Scientist: The target is a DUF3224 domain-containing protein: MDTTETITARFEVTGWDPEPLAGLDGDWVGAIVMRKRYTEGLVGESVAHFVSSGTEEGGRGYLAAERVTGALPDGRNGSFTVHHGALQHPDDPSAFGYIVPGTGTGDFAAFRGEARILHDERGPFFVLSLAG

The starting antibody Fv, numbered sequentially along each chain, is: VH: QVQLKQSGPGLVQPSQSLSITCTVSGFSLTDYAIHWVRQSPGKGLEWLGLIMPDNITFYSPAFISRLSISEDNSKSQVFFKMNSLQADDTAIYFCARHDAYFFLIGLDYWGQGTSVTVSS VL: DIVMTQSQKFMSTTVGDRVSITCKASQNVYTFVAWYQQKPGQSPKLLIYSASNRYTGVPDRFTGSGSGTDFTLTISNMQSEDLADYFCQQSKTSKDHTFGGGTKLEIK

The two are predicted to dock like this:
Amino acid sequence: MDTTETITARFEVTGWDPEPLAGLDGDWVGAIVMRKRYTEGLVGESVAHFVSSGTEEGGRGYLAAERVTGALPDGRNGSFTVHHGALQHPDDPSAFGYIVPGTGTGDFAAFRGEARILHDERGPFFVLSLAG
Amino acid sequence: QVQLKQSGPGLVQPSQSLSITCTVSGFSLTDYAIHWVRQSPGKGLEWLGLIMPDNITFYSPAFISRLSISEDNSKSQVFFKMNSLQADDTAIYFCARHDAYFFLIGLDYWGQGTSVTVSS
Amino acid sequence: DIVMTQSQKFMSTTVGDRVSITCKASQNVYTFVAWYQQKPGQSPKLLIYSASNRYTGVPDRFTGSGSGTDFTLTISNMQSEDLADYFCQQSKTSKDHTFGGGTKLEIK
Repeated sequence: MDTTETITARFEVTGWDPEPLAGLDGDWVGAIVMRKRYTEGLVGESVAHFVSSGTEEGGRGYLAAERVTGALPDGRNGSFTVHHGALQHPDDPSAFGYIVPGTGTGDFAAFRGEARILHDERGPFFVLSLAG
Repeated sequence: QVQLKQSGPGLVQPSQSLSITCTVSGFSLTDYAIHWVRQSPGKGLEWLGLIMPDNITFYSPAFISRLSISEDNSKSQVFFKMNSLQADDTAIYFCARHDAYFFLIGLDYWGQGTSVTVSS
Repeated sequence: DIVMTQSQKFMSTTVGDRVSITCKASQNVYTFVAWYQQKPGQSPKLLIYSASNRYTGVPDRFTGSGSGTDFTLTISNMQSEDLADYFCQQSKTSKDHTFGGGTKLEIK
């Protein structure tokens, strides 16, 4: 049952730009375009569209759609789309992510499975758990 | 209670480096960015740069060649370092917080400021 | 790169007056503008964010308006404690968070 391939992809954020949201009434949500450079485990780049919510009293969370393009050390290359999000709440620090099936190109055409952002002393990285 | 407390030298020799520590309490650096802003009589308020959660940094183009910002989350501290100071870098230097999730809110809490004089 | 211009460096006023402070951006910043108040010897304090939203605890005599390139901070029924410097700031991009030059309110 250990047929799942795992890819660990370290990234740096290279852009973080707010965008207006049409039809927004109030201040409960904001949109940003985040750009990343993948430096280790997958070499490439991505553009992520975030919607992020918070209040002065607390409550924080985001949803994102991210398009990753790059190459693996073994020579495979292509692109794929990840949906991911997280809650930043002291009592419920939940997170989720997955590769959207059918969005892969090139050598990543069959990519699907879980995508998690984890952190260590060096910063953030994706762990992609590919379903076989 | 949200606090940003600044420390660092008040007098700096020309060509030397400026280091300021911003120690935060009442909030977590995993949720908030820290901006650095200086104020001088001739130039008013100048944005210098910021550090976001996960050590993501952005610098003003005017300062990028001599400025570095880093953090130590375990100590709730942000470190500001600027190299090659000259007389026109004389200013009050502030750290200020910015919600990384409710990012439209602006800079809602500021440190007390560090007055820096670059003597000739 | 984005220049924020406050064309009035000084404004004379009296208690009870309505005062409007303007700020012009060199390019479209949508509504990503904040206003700050600063009194002598103090750090700036946030008044308005997203062009028109009042920060918690700010009196309702402070009103922000505008979008695109033209922004206004209005103080209705001016109080003596409102004598201060006022700064606009844009936050359109992560690499450029520029402030206006400031407007000082003074007693007439």

Colleague: All structures and binding effects here come from computed models of the complex, not from measurements.

Scientist: What does heavy D99E/Y101F do?

Colleague: It is predicted to diminish binding. In CDR-H3, heavy E99 keeps the salt bridge to target R60. Heavy F101 still touches R60 but loses the tyrosine's contacts with target G61 and Q88. The missing hydroxyl may matter, though the two mutations can't be separated.

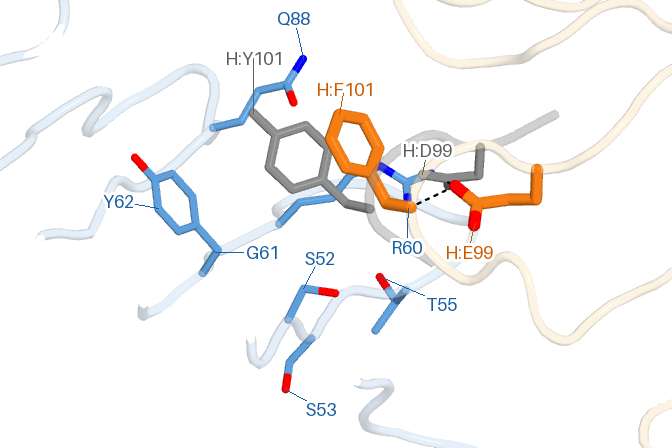
Heavy D99E/Y101F near target S52, R60, G61 and Q88, with old side chains gray, new ones orange and target residues blue. Each close-up shows one of several predicted models, with close polar atoms joined by dashes; some don't hold up in repeat predictions, and the text doesn't count them.

Scientist: And heavy F102R?

Colleague: That is computed to be favorable, giving the best design so far. This CDR-H3 position stays against target G54 and T55 but leaves D27. A positive charge may suit the nearby acidic target residues D27 and E56, but no new salt bridge appears, so the contacts don't explain the gain.

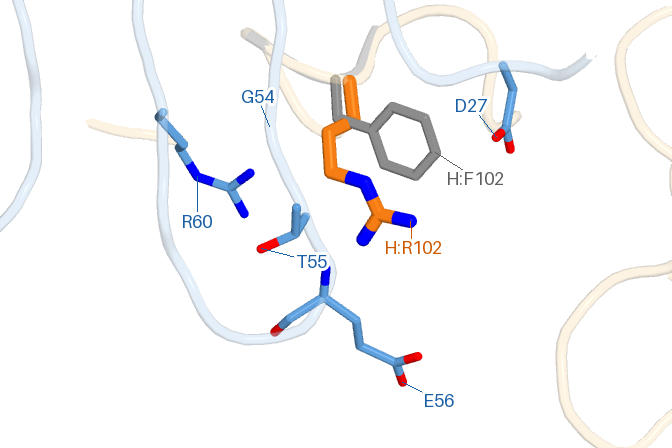
Heavy F102R with target D27, G54, T55 and E56.

Scientist: What about adding heavy Y101L/light Y30F?

Colleague: Predicted binding is about unchanged, so neither is kept. Heavy L101 retains the backbone hydrogen bond to target S52 and the contact with R60, while losing Q88. In CDR-L1, light F30 rests on target P20 as the tyrosine did, suggesting that its hydroxyl is dispensable.

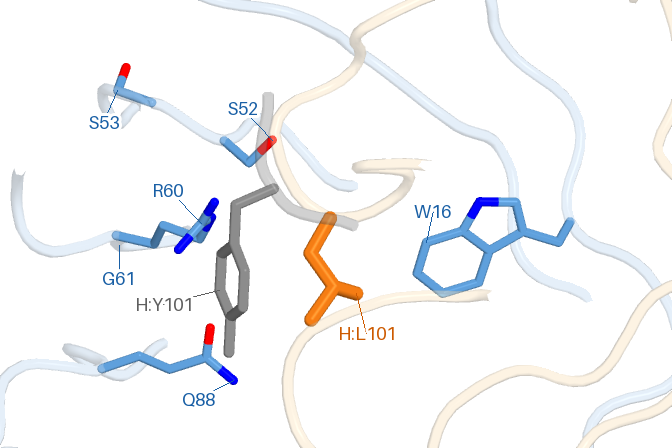
Heavy Y101L with target S52, R60 and Q88.

Scientist: How does heavy I56D/L104W fare?

Colleague: It is computed to be neutral and isn't carried forward. Heavy L104 in CDR-H3 only grazes target V29 and G30, whereas tryptophan covers D27 through G30, reaches S52 and hydrogen-bonds to the D27 backbone. In CDR-H2, heavy D56 keeps target V13, bonds to its backbone and adds E12. Heavy D54 loses its hydrogen bond to target H119, which may offset these gains.

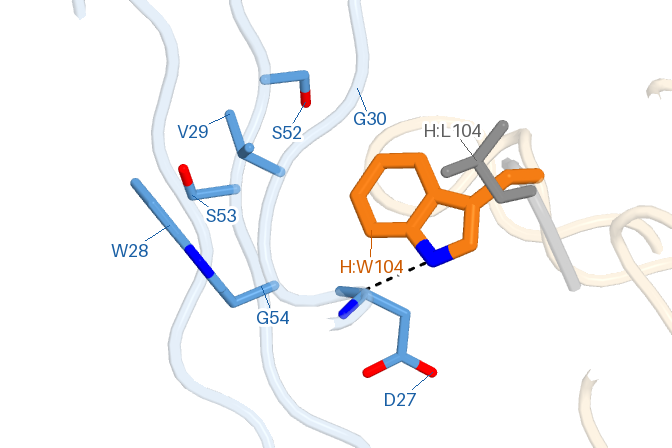
Heavy L104W with target D27, W28, V29 and G30.

Scientist: What happens with heavy F103Y/light F32L?

Colleague: The pair is predicted to diminish binding. Heavy F103 in CDR-H3 lies across target W16, P18, G30, A31 and I32, and tyrosine keeps only P18 and I32. A hydroxyl may fit poorly on this largely nonpolar patch. But light L32 in CDR-L1 also loses target E19, so either mutation could be responsible.

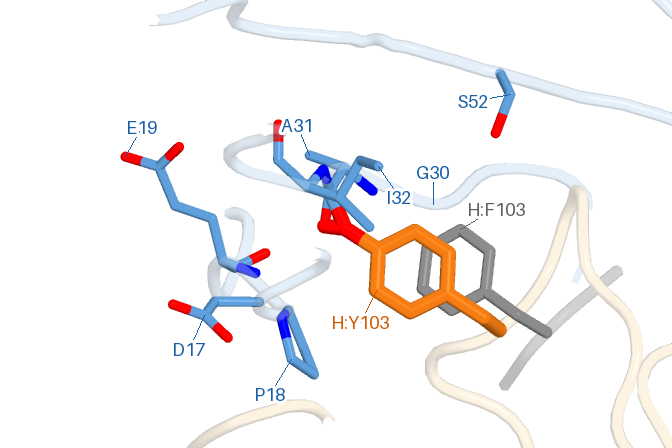
Heavy F103Y with target P18, G30, A31 and I32.

Scientist: And light Y30R?

Colleague: This mutation is computed to be unfavorable. It trades the ring's contact with target P20 for a salt bridge to E19, and heavy Y101 loses its hold on target S52 and R60. An exposed salt bridge competes with water and may not repay those losses.

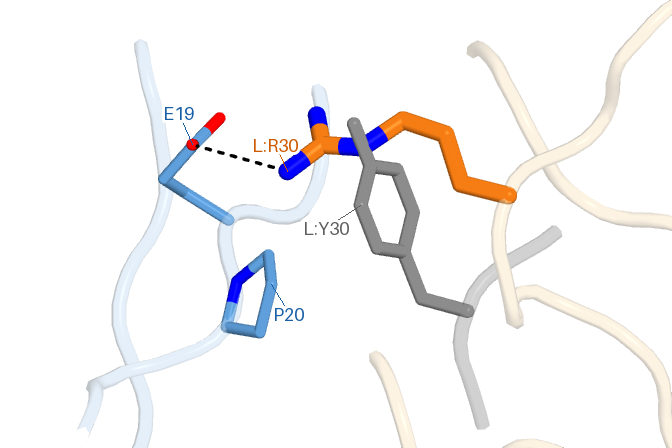
Light Y30R with target E19 and P20.

Scientist: What does light S94K do?

Colleague: It is predicted to diminish binding. In CDR-L3, the serine touches target W16 and makes a backbone hydrogen bond to D17. Lysine keeps only W16. A small side chain probably lets the loop sit closer to this target strand.

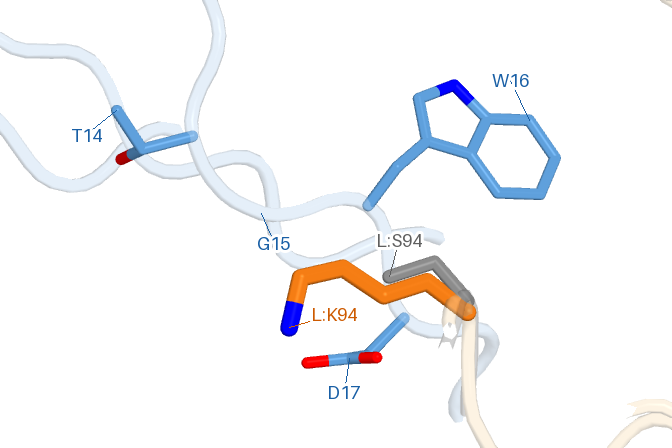
Light S94K with target W16 and D17.

Scientist: What about light F32L alone?

Colleague: On its own it is computed to be unfavorable. Phenylalanine spans target P18, E19 and P20, while leucine reaches only P18. A broad, flat ring seems better suited to bridging the prolines.

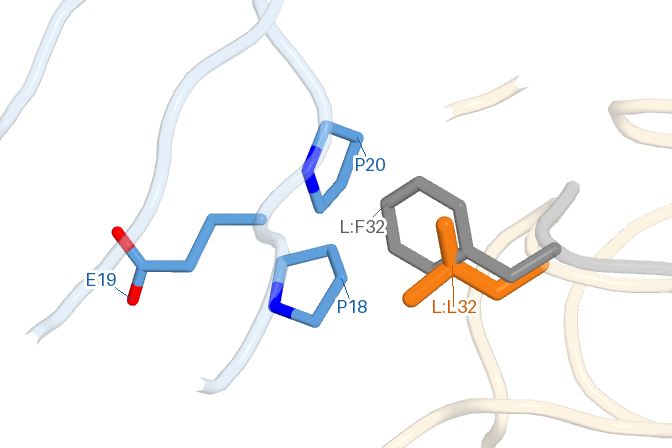
Light F32L with target P18, E19 and P20.

Scientist: And heavy F58Y?

Colleague: That mutation is predicted to diminish binding sharply. The CDR-H2 phenylalanine lies along target T14, G15 and W16, and tyrosine loses T14. There may be little room for a hydroxyl, although this modest contact change doesn't fully explain so large a drop.

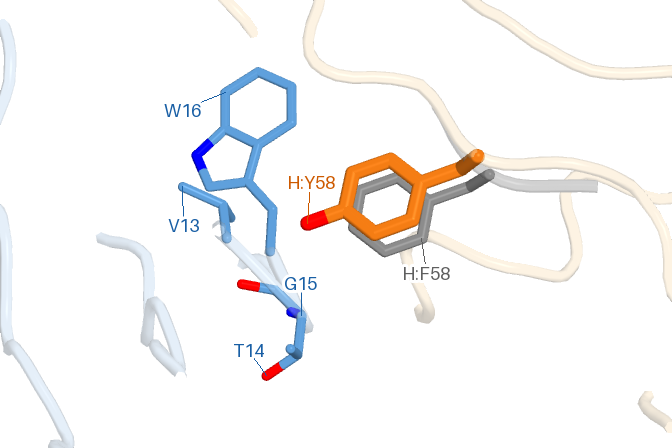
Heavy F58Y with target T14, G15 and W16.

Scientist: How does light F32V do?

Colleague: It is computed to be strongly unfavorable. Of target P18, E19 and P20, valine keeps only P20, and light Y30 loses its own contact with that proline. New contacts elsewhere, including a salt bridge from heavy R97 to target E56, apparently can't compensate.

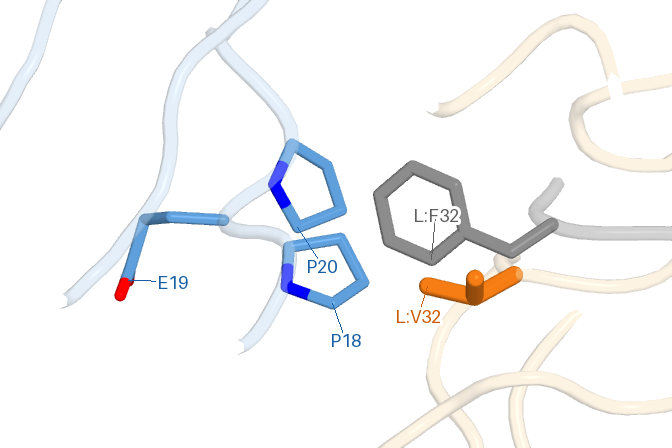
Light F32V with target P18, E19 and P20.

Scientist: And light F32S?

Colleague: Serine is predicted to diminish binding greatly. It makes no stable contact with the target where the ring covered P18 through P20. Together with leucine and valine, it suggests that this position needs a large nonpolar surface.

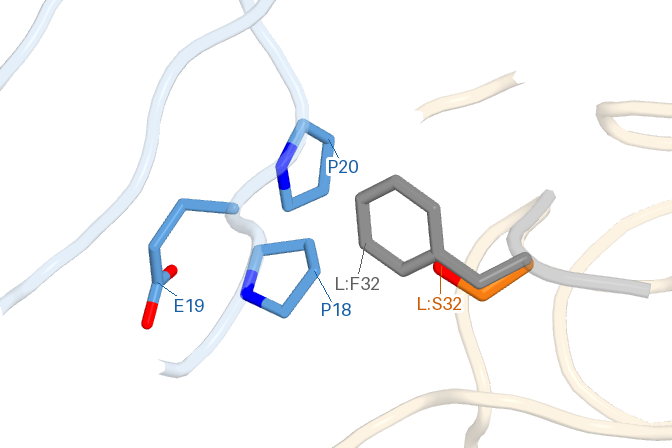
Light F32S with target P18, E19 and P20.

Scientist: What about light Y49H?

Colleague: The computed effect is neutral, so tyrosine stays. At this framework position, both residues touch target D27 and hydrogen-bond to it. Either polar ring seems able to do the job.

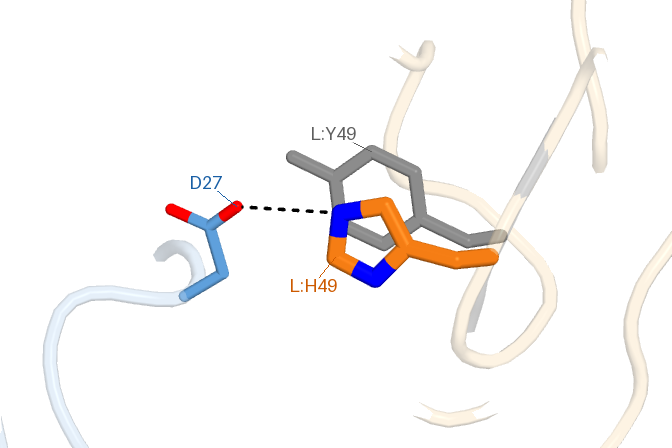
Light Y49H with target D27.

Scientist: What does heavy A100V/L104Y do?

Colleague: It is predicted to boost binding, and joins heavy F102R in the best design so far. Heavy V100 only brushes target W16, as alanine did, along with S52. Heavy Y104 turns leucine's marginal contacts with target V29 and G30 into firm ones, and also touches D27 and bonds to its backbone. Heavy R97 gains a salt bridge to target E56. Tyrosine may be the contributor, but no mutant isolates it, and tryptophan made similar contacts in a neutral pair.

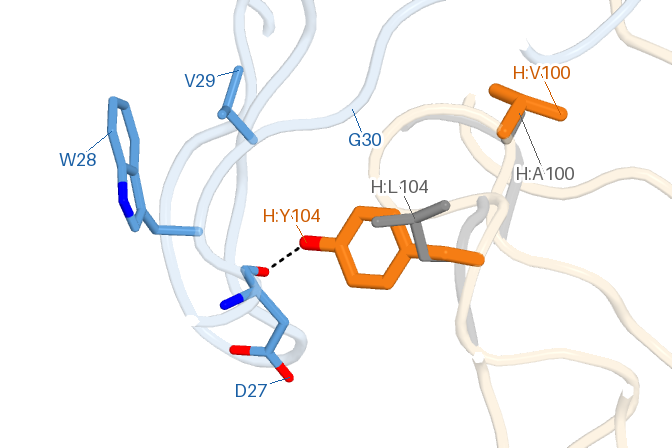
Heavy A100V/L104Y with target D27, W28, V29 and G30.

Scientist: And heavy F103P on top of that?

Colleague: It is computed to be favorable and is kept. Proline holds target W16, G30 and I32 but gives up P18 and A31. Heavy Y104 leaves target D27 and picks up P18, heavy R102 forms a salt bridge with target D27, and heavy H98 meets target W16. Because proline restricts the backbone, it may reshape the loop to its neighbors' advantage.

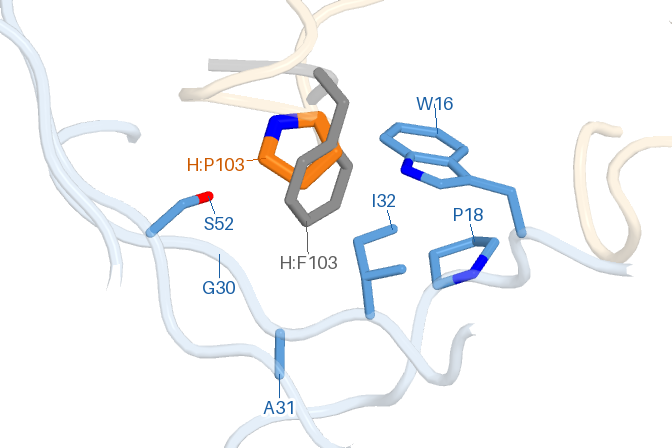
Heavy F103P with target W16, P18, G30 and I32.

Scientist: Which design is best overall?

Colleague: The mutant carrying heavy A100V/F102R/F103P/L104Y, with the light chain unchanged. Its interface is confidently modelled, and it is predicted to bind far better than the start: VH: QVQLKQSGPGLVQPSQSLSITCTVSGFSLTDYAIHWVRQSPGKGLEWLGLIMPDNITFYSPAFISRLSISEDNSKSQVFFKMNSLQADDTAIYFCARHDVYRPYIGLDYWGQGTSVTVSS VL: DIVMTQSQKFMSTTVGDRVSITCKASQNVYTFVAWYQQKPGQSPKLLIYSASNRYTGVPDRFTGSGSGTDFTLTISNMQSEDLADYFCQQSKTSKDHTFGGGTKLEIK

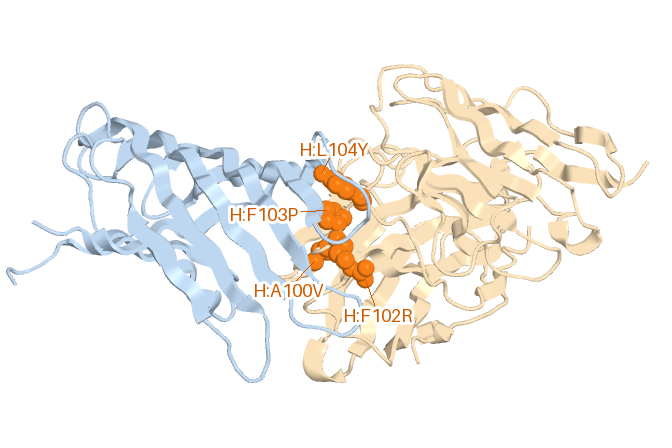
The whole final complex, with the target pale blue, the binder pale orange and side chains that differ from the start as orange spheres.

Scientist: So what does this target want from a binder?

Colleague: The predictions favor rings along target T14 through P20: phenylalanine at heavy 58 and light 32, and an aromatic residue at light 30. They also favor a small serine at light 94 beside target W16 and D17, and a hydrogen-bonding ring at light 49 against target D27.

In CDR-H3, they favor keeping heavy D99 and Y101 at target R60, with heavy R102 near target D27 and E56. Heavy P103 suits the patch at target W16 and I32. Heavy Y104, introduced with V100, ends up against target P18, L21 and L24, hydrogen-bonded to the backbones of E19 and A31.

The predictions argue most strongly against shrinking light F32 or adding a hydroxyl to heavy F58, and they also disfavor long, positively charged side chains at light 30 and 94.